# Designing a minibinder against an Acinetobacter alpha/beta fold hydrolase

Our target was an alpha/beta fold hydrolase from the Acinetobacter calcoaceticus/baumannii complex.

Target sequence: MSIHKELHILKTDDDCEFALWEIYKKDNPMVKKQAIFLSHGAFSDKTVCMGIADYLAREGYICFILEWRGHGTSPKTDIPFNFETVALYEYKAAFHYIYDYFNITSLHCVTHSGGGLCLTMFLINYPEYLKNIKSITLVACQAFGAINNSFDFIRLFSAKLVTKGLGQI

Starting minibinder, 64 residues: PKRRIITAEDSNSALMDLAAEVMEEYPNAIIQVVHDEDEGTLSLVFTDPDDEEGDEIIFVFKLK

Here is the predicted structure of the unmutated complex.
């Protein structure tokens, strides 16, 4: 059983290159064209997303992990950034690419820390993408550091997916 | 439980900066995203799981 990881290098409207990682289980006949979009937070990279992405890929989803400019495997750049920059450029380019290249119109989002603020800023500025989002789960980096066992993480994550607020989108 | 509702009168960007400051002050907060189609708003709802009163800080953004 192997999980395949494919690297896509995308380009923003301000000419910055960044990584979008496609993660899926090869030869899964039950791939449903529903995707999971994942993002890291400040001072981070795709590694905080990999546990969730591996699990969901084994369940038959296609996972996409965004790495901000200058983070992880994204090419180094002198182009400056803040949360608004990443939201308006990287998140827009990634969502556009997932829609156009993969023909995927239904996304679940899992974001960490400042990545959730970026996603929110993106959606505020480009609300036409709200129709493509099935759910949003915000996972705090502090929650991982403050959670002393996996049970608390599973309870928090499950509550966000099942009960209410994230199904509203 | 008390609700502090903060709206974007001038700038969504400035309101997001304030939300980021609250996130730093309350690093264990649970954050919910609420879309109100009728009002054309997207809200960030912060609760502290350790707060027995269950107080909420709510940032309401107008969609563009």
């Amino acid at each position: 059983m192997s999980i395949h990881k494919e690297l896509h290098i995308l380009k923003t409207d301000d000419d910055c290159e960044f990584a979008l990682w496609e993660i899926y289980k090869k030869d899964n006949p039950m791939v449903k064209k529903q995707a999971i979009f994942l993002s890291h937070g400040a001072f981070s990279d795709k590694t905080v997303c990999m546990g969730i992405a591996d699990y969901l890929a084994r369940e038959g989803y296609i996972c996409f992990i965004l790495e901000w400019r200058g983070h992880g495997t994204s090419p180094k750049t002198d182009i400056p950034f803040n949360f608004e920059t990443v939201a308006l450029y990287e998140y827009k380019a990634a969502f556009h690419y997932i829609y156009d290249y993969f023909n995927i119109t239904s996304l679940h989002c899992v974001t960490h820390s400042g990545g959730g603020l970026c996603l929110t800023m993106f959606l505020i500025n480009y609300p036409e993408y709200l129709k493509n989002i099935k759910s949003i789960t915000l996972v705090a980096c502090q929650a991982f550091g403050a959670i002393n066992n996996s049970f608390d993480f599973i309870r928090l994550f499950s509550a966000k997916l099942v009960t209410k607020g994230l199904g509203q989108i | 439980p008390k609700r502090r509702i903060i709206t974007a009168e001038d700038s969504n960007s400035a309101l997001m900066d304030l939300a980021a400051e609250v996130m730093e002050e309350y690093p264990n907060a649970i954050i919910q995203v609420v879309h109100d189609e009728d009002e054309g708003t997207l809200s960030l709802v912060f609760t502290d799981p350790d707060d027995e009163e269950g107080d909420e800080i709510i940032f309401v953004f107008k969609l563009k």

Every structure and outcome I describe was predicted by a structural model, so take them as plausible but unconfirmed by experiment.

## Q32→K and L44→F

Bottom line on Q32→K with L44→F: poorer predicted binding. In the binder's third strand, L44 had rested against target T120, while Q32, in the second strand, only grazed target K160 and G165. The variant could not be placed reliably. Phenylalanine may have been too bulky, or the new lysine may have been repelled by target K160. The starting design remained the template, meaning the best design so far, on which the next variant was built.

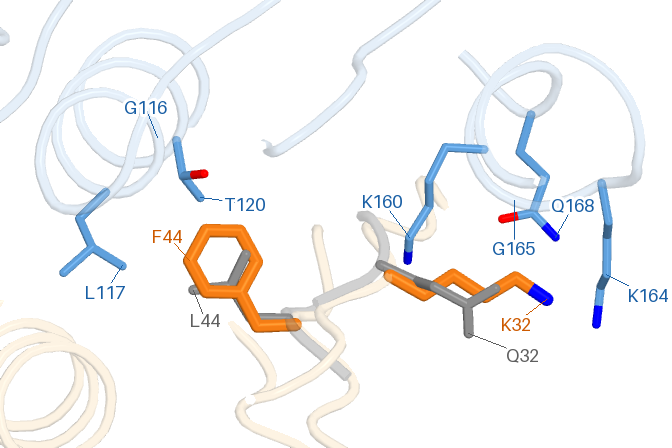
L44→F and Q32→K overlaid on the earlier pose, with old side chains gray, new ones orange, and target residues, including T120, K160 and G165, blue. The close-ups each come from a single predicted structure, whose polar contacts are dashed; the text follows the consensus of the predictions, so the two can differ.

## L63→P

Here's my read on L63→P: probably a loss in predicted affinity. This leucine, in the binder's tail, had nestled against target I124, P127 and L130. With proline there, the model found no convincing arrangement. Proline has less nonpolar reach and also restricts the backbone, and either could explain the loss. Leucine stayed.

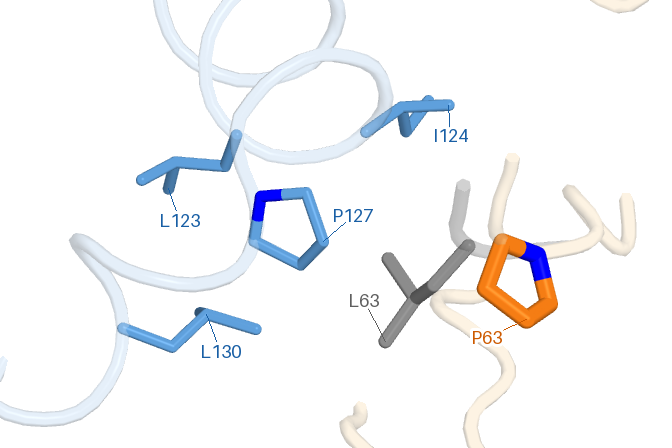
L63→P overlaid on the earlier pose, beside target L123, I124, P127 and L130.

## A20→V and V33→A

In the variant with A20→V and V33→A, the binder's modelled hold on the target was stronger. On the binder's helix, V20 leaned on target L117, which alanine had hardly reached. In the second strand, A33 gave up valine's contact with target L138, but still touched target I136 and added a backbone hydrogen bond to it.

The binder also shifted. Its A29 and I31 formed backbone hydrogen bonds with target A140 and L138, respectively, and its Q32 met target K160. My inference is that a smaller side chain at 33 let the two proteins' strands close up and pair, although neither substitution was tested alone. Both entered the template.

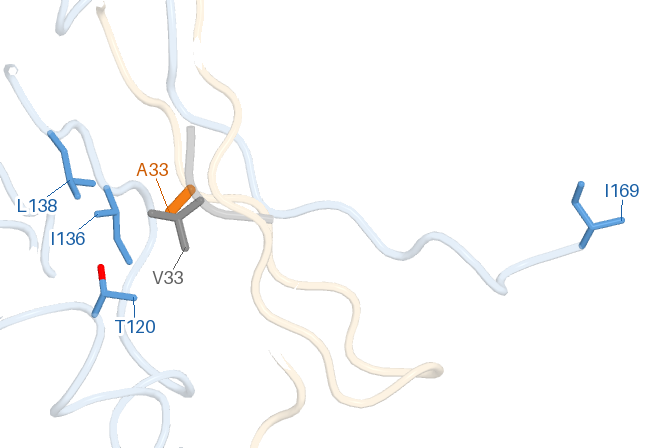
V33→A, with target T120, I136 and L138.

## M16→S and D36→N

Note on M16→S with D36→N: predicted binding went down. M16, on the binder's helix, had lain against target T120, whereas D36, in the second strand, had no lasting partner. No dependable pose emerged. I suspect that small, polar serine could not replace methionine's packing, but I cannot exclude an effect from position 36. Neither was kept.

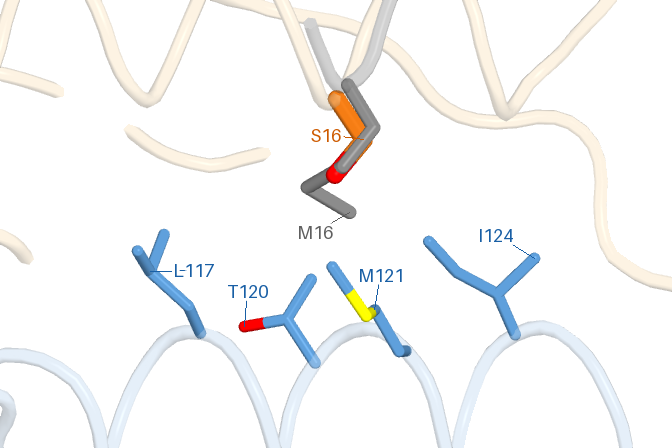
M16→S, with target L117, T120, M121 and I124.

## V20→A, A33→V, D55→N and L63→I

The binder with V20→A, A33→V, D55→N and L63→I was a weaker predicted hit than the template. The first two substitutions restored the starting residues. The pose moved, and the backbone bonds from binder A29 and I31 disappeared, even though V33 regained target L138. That fitted the idea that valine obstructed strand pairing.

There were other losses, too. Binder A20 scarcely reached target L117, and I63 kept target P127 but let go of I124 and L130. Loop position 55 made no steady contact either way. The template stood.

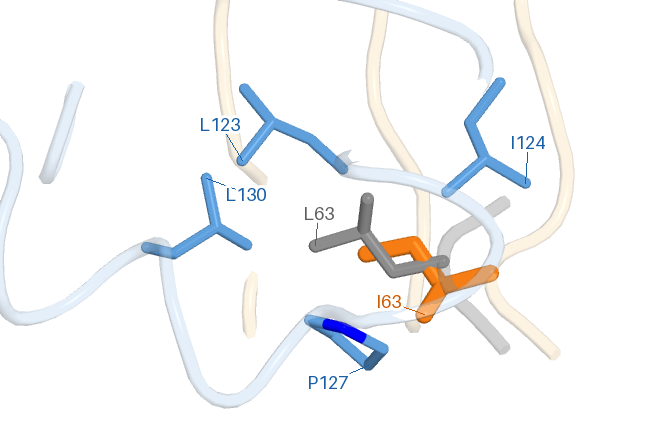
L63→I, with target L123, I124, P127 and L130.

## N28→W, D36→W, D38→N and L42→T

Bottom line on N28→W, D36→W, D38→N and L42→T: much poorer predicted binding. Binder loop residue N28 had brushed target Q142 and A143, and third-strand L42 had brushed target T120, L123 and L130. Binder D36 and D38 had no stable contacts. The variant could not be positioned with confidence. Two large tryptophans might have been hard to accommodate, or threonine too polar for leucine's surroundings. All four were dropped.

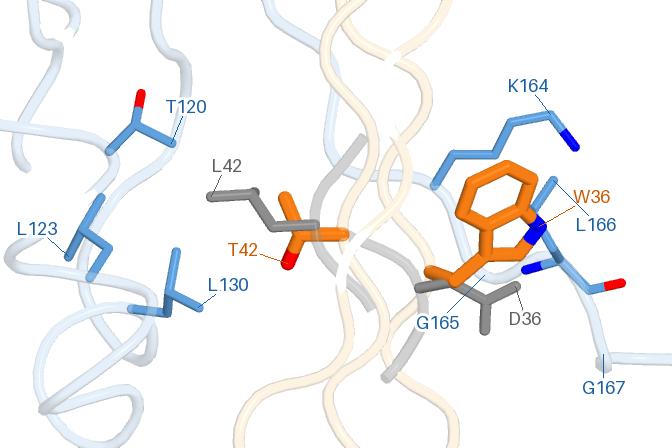
D36→W and L42→T overlaid on the earlier pose, with target residues including T120, L123, L130 and K164.

## M16→I

Here's my read on M16→I: the prediction pointed to a loss in affinity. Isoleucine kept the helix's contact with target T120 and added M121, while binder F61 also gained target T120. The contacts therefore did not explain the result. Perhaps isoleucine, which branches close to the backbone, suited the helix less well than flexible methionine. Touching more residues did not make a better design, and M16 stayed.

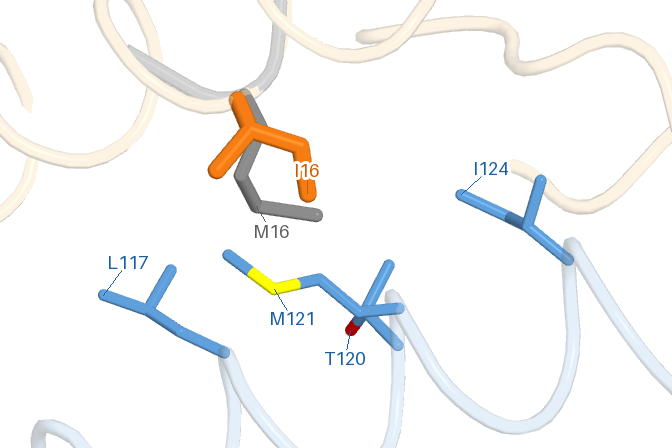
M16→I, with the old binder overlaid on the new pose, beside target L117, T120, M121 and I124.

## T47→E

In the T47→E variant, the binder's predicted hold on the target was stronger. Neither residue at this third-strand position made a steady target contact. Elsewhere, binder I30 settled against target F157, and binder Q32 stopped packing against target K160.

Direct contacts offered no clear reason for the gain. One possibility is a longer-range attraction between the negative glutamate and nearby target K164. Whatever the mechanism, this substitution came alone and earned the credit, and E47 joined the template.

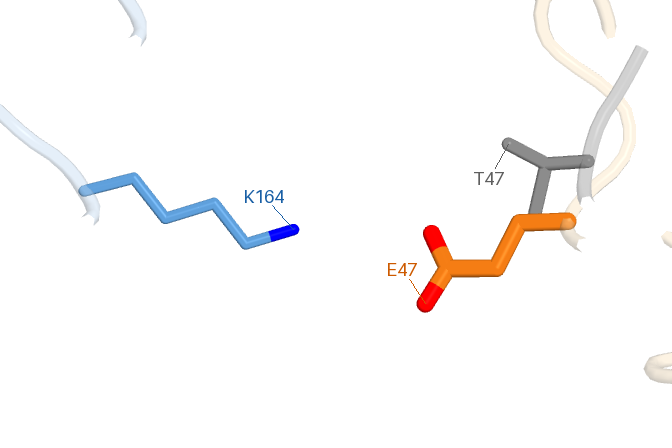
T47→E, with target K164.

## V22→T and K64→R

Note on V22→T with K64→R: computed binding went down. At the binder's last position, arginine did what lysine had done, making a backbone hydrogen bond to target I124 and both hydrogen bonding and packing with target N125. Helix position 22 had no regular partner before or after, and binder M16 gained target L117. These contacts left the decline unexplained, and neither substitution was retained from this variant.

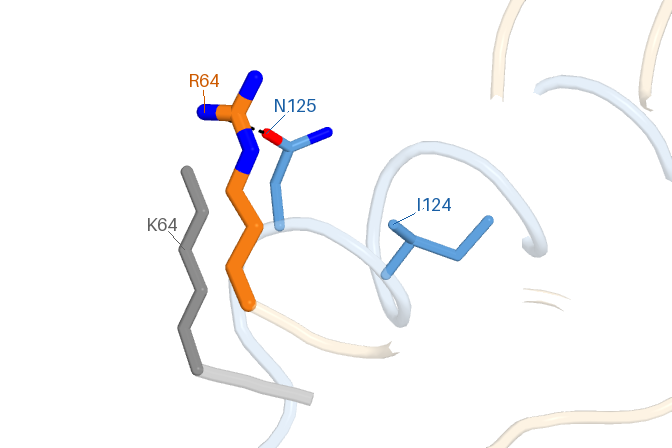
K64→R, with target I124 and N125.

## M23→W, N28→W, Q32→M and L42→I

The binder with M23→W, N28→W, Q32→M and L42→I was a far weaker predicted hit than the template. M23, on its helix, had fitted against target L117 and A140, and its Q32 had hydrogen bonded to target T137. Its N28 and L42 had made only glancing contacts. The model could not settle on a complex. Tryptophan may have overfilled methionine's space, and M32 lacked glutamine's hydrogen-bonding amide, but I cannot separate the four effects. The template was unchanged.

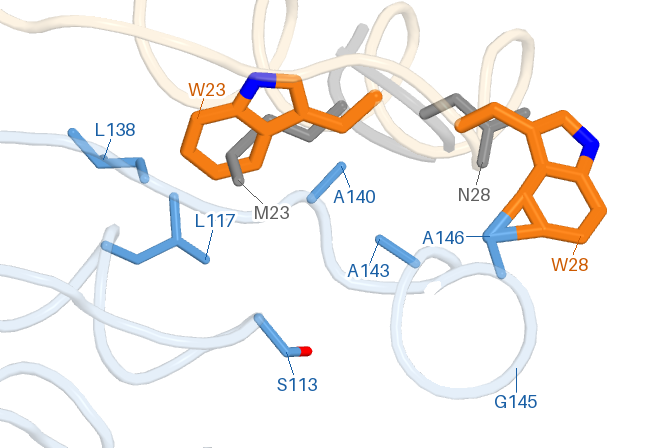
M23→W and N28→W, with target residues including S113, L117, A140 and A143.

## A29→S and L42→F

Bottom line on A29→S with L42→F: much poorer modelled binding. Binder loop residue A29 had shared a backbone hydrogen bond with target A140, and L42 had lightly touched target T120, L123, L130 and I136. No trustworthy pose remained. Serine can in principle make the same backbone bond, so crowding by phenylalanine is a tempting explanation, though an untested one. Both were discarded.

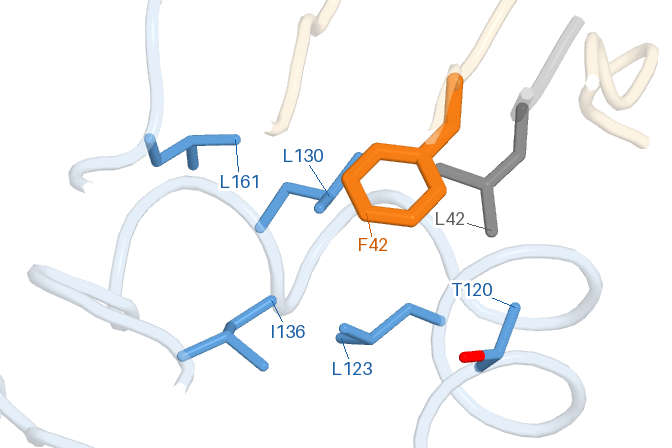
L42→F, with target T120, L123, L130 and I136.

## I31→S and K64→R

Here's my read on I31→S with K64→R: probably a large loss in predicted affinity. I31, in the binder's second strand, had engaged target L138 through both a backbone hydrogen bond and packing. The variant had no reliable placement. Since arginine had earlier preserved the tail's contacts with target I124 and N125, I suspect serine, which removed nonpolar surface from the middle of the paired strand. Neither went forward.

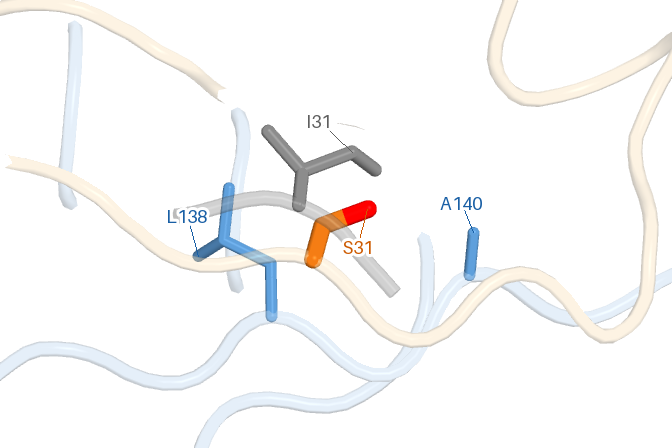
I31→S, with target L138 and A140.

## P27→R, I31→L, Q32→H and K64→R

In the variant with P27→R, I31→L, Q32→H and K64→R, the binder's expected hold was far weaker. Its loop residue P27 had touched target Q142 and made backbone hydrogen bonds with Q142 and A143. Binder I31 and Q32 had engaged target L138 and T137, and K64 had held target I124 and N125. The new pose was too uncertain to interpret. Replacing a rigid proline while reshaping the adjoining strand plausibly disturbed the pairing. The template stayed.

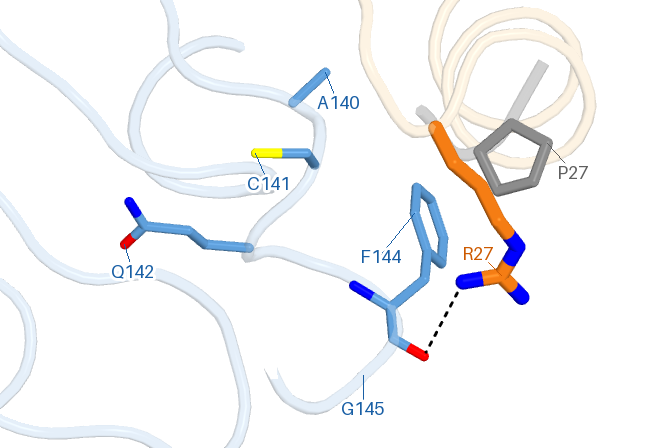
P27→R, with target A140, C141, Q142 and F144.

## M23→Q and L42→T

Note on M23→Q with L42→T: predicted binding went down sharply. Binder M23 had pressed against target L117 and A140, while L42 sat at the edge of contact with target T120, L123, L130 and I136. No credible complex emerged. Both substitutions put polar groups into largely nonpolar surroundings, where shedding water may have cost more than it returned. Neither was kept.

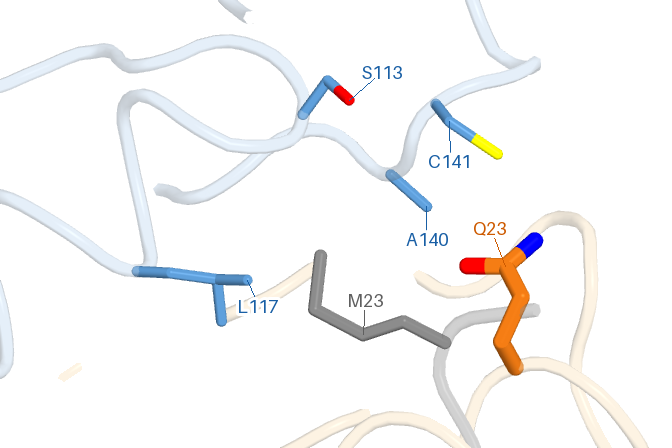
M23→Q overlaid on the earlier pose, with target S113, L117, A140 and C141.

## M23→G, A29→V, I30→E and A33→L

The binder with M23→G, A29→V, I30→E and A33→L was a much weaker computed hit than the template. All four positions had been in use: M23 against target L117 and A140, I30 against target F157, and A29 and A33 in backbone bonds with target A140 and I136. The variant's placement was unresolved. Glycine removed a side chain, glutamate put charge where a nonpolar contact had been, and the other two enlarged residues along the pairing. Any could have hurt, and none was carried on.

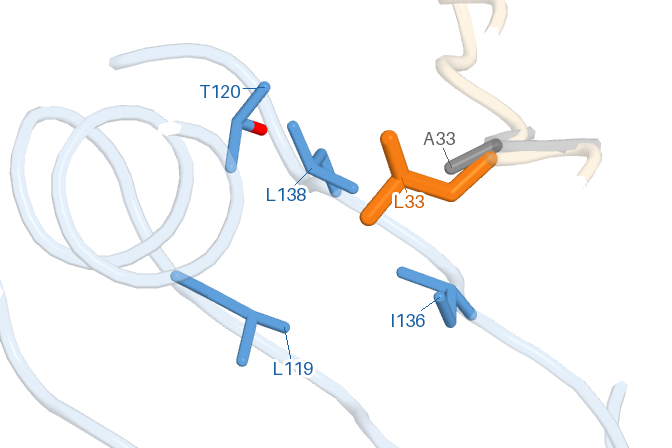
A33→L overlaid on the earlier pose, with target L119, T120, I136 and L138.

## N12→Q, L18→E, V20→A and K64→R

Bottom line on N12→Q, L18→E, V20→A and K64→R: improved predicted binding. On the binder's helix, position 12 still only skimmed target I124, position 18 still had no steady partner, and A20 loosened its contact with target L117. R64 preserved the tail's bonds. Meanwhile, binder M16, M23 and L42 gained packing against target L117, S113 and L123, respectively.

Glutamine and alanine generally favor helices more than asparagine and valine do, so a better-seated helix is one interpretation, though no single substitution can take the credit. Evidently, strand pairing did not require V20. This variant became the template.

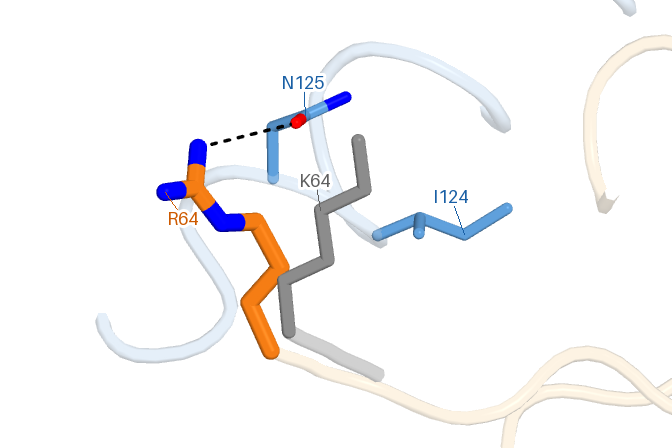
K64→R, beside target I124 and N125.

## P27→I and A33→E

Here's my read on P27→I with A33→E: probably a steep loss in modelled affinity. Binder P27 and A33 had made backbone hydrogen bonds with target C141 and I136, at opposite ends of the pairing. The variant gave no clear pose. Glutamate may have forced bulk and charge against nonpolar target I136, and losing proline may have loosened the loop. Both were set aside.

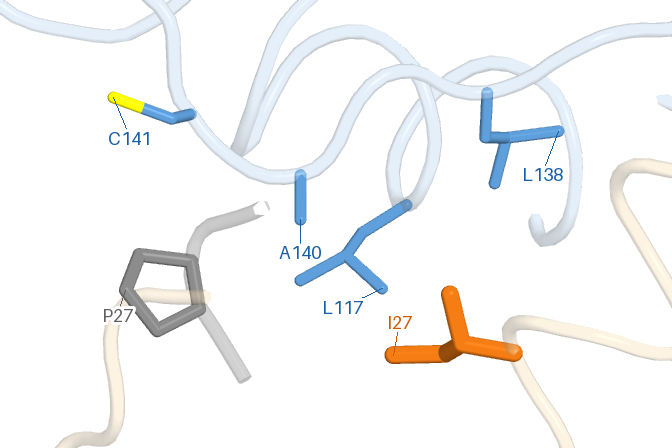
P27→I overlaid on the earlier pose, with target L117, L138, A140 and C141.

## A20→M, I31→F, A33→M and L63→I

In the variant with A20→M, I31→F, A33→M and L63→I, the binder's predicted hold was far weaker. Its M20 reached target F83 and L117, and its M33 spread across target T120, L123, I136 and L138. However, position 33 lost its backbone bond to target I136, and binder Q32 lost its hydrogen bond to target T137.

Binder F31 kept its backbone bond but no longer packed against target L138 or A140, and I63 again retained only target P127. Apparently, the added bulk did not compensate for the lost bonds and fit. The template remained.

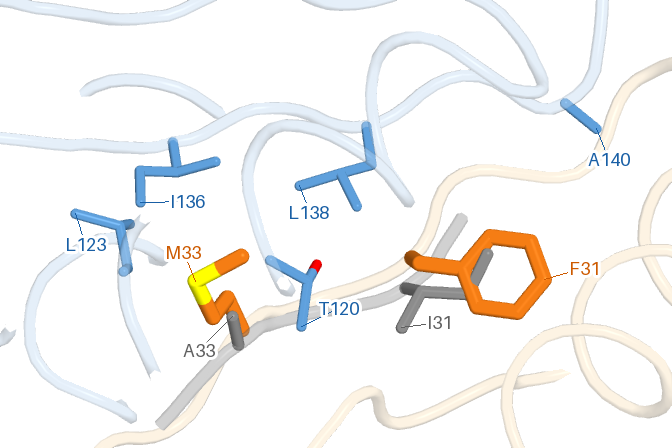
A33→M and I31→F, with target T120, L123, I136, L138 and A140.

## E47→K and R64→M

Note on E47→K with R64→M: predicted binding went down. Binder M64 kept the backbone bond to target I124 and lay against I124 and N125, but lost the hydrogen bond to N125. Position 47 still had no steady contact, although a positive charge there might have been repelled by target K164. Either substitution could have been responsible, and neither was adopted.

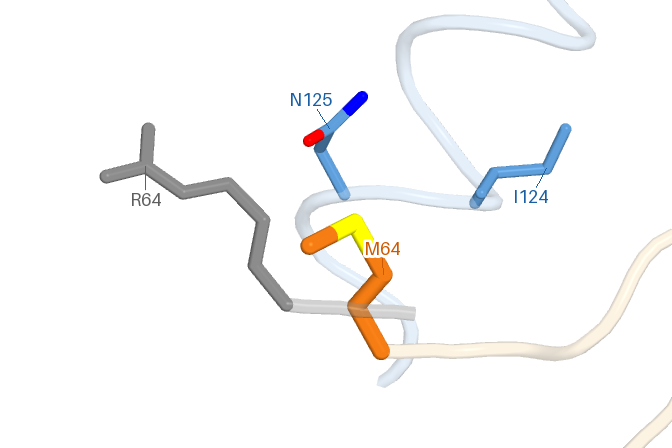
R64→M, with target I124 and N125.

## What this target wants from a binder

The best design was the variant that introduced N12→Q, L18→E, V20→A and K64→R, and its predicted binding was far better than that of the start. With position 20 back at alanine, its net substitutions were N12→Q, L18→E, V33→A, T47→E and K64→R.

Final sequence: PKRRIITAEDSQSALMDEAAEVMEEYPNAIIQAVHDEDEGTLSLVFEDPDDEEGDEIIFVFKLR

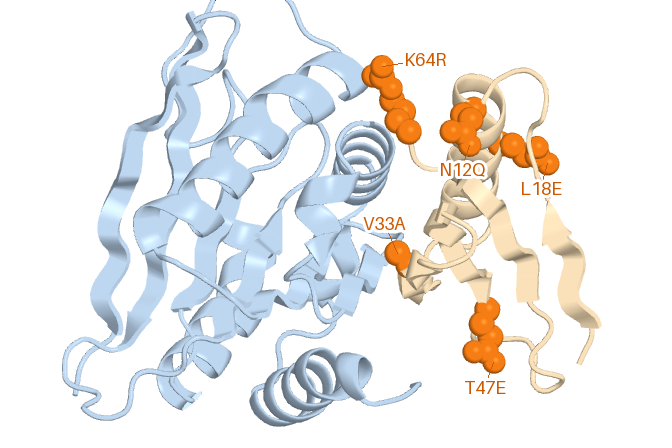
The whole final complex, with the target pale blue, the binder pale orange, and side chains that differ from the start as orange spheres.

The final interface was confidently modelled, and I would take three lessons from it. First, the predictions favored backbone pairing, with binder P27, A29, I31 and A33 bonded to target C141, A140, L138 and I136, respectively. That went with small alanines at 29 and 33, nonpolar isoleucines at 30 and 31 against target F157 and L138, and a polar Q32 bonded to target T137.

Second, they favored well-fitted nonpolar side chains against the target's helical surface. Flexible binder methionines at 16 and 23 together covered target S113, L117, T120 and M121, supported by binder L42, L44 and F61. Binder L63 spanned target I124, P127 and L130, which isoleucine did not manage.

Third, they favored glutamate at binder position 47 and, less certainly, a hydrogen-bonding arginine or lysine at 64 beside target N125.

As for what to avoid, single substitutions argued against isoleucine at binder position 16 and proline at 63. More tentatively, because the substitutions came in groups, the predictions disfavored larger residues at 33, polar ones at 16, 23, 31 and 42, and aromatic bulk at 23, 28, 31, 42 and 44. Above all, they favored designs that kept the paired backbones close.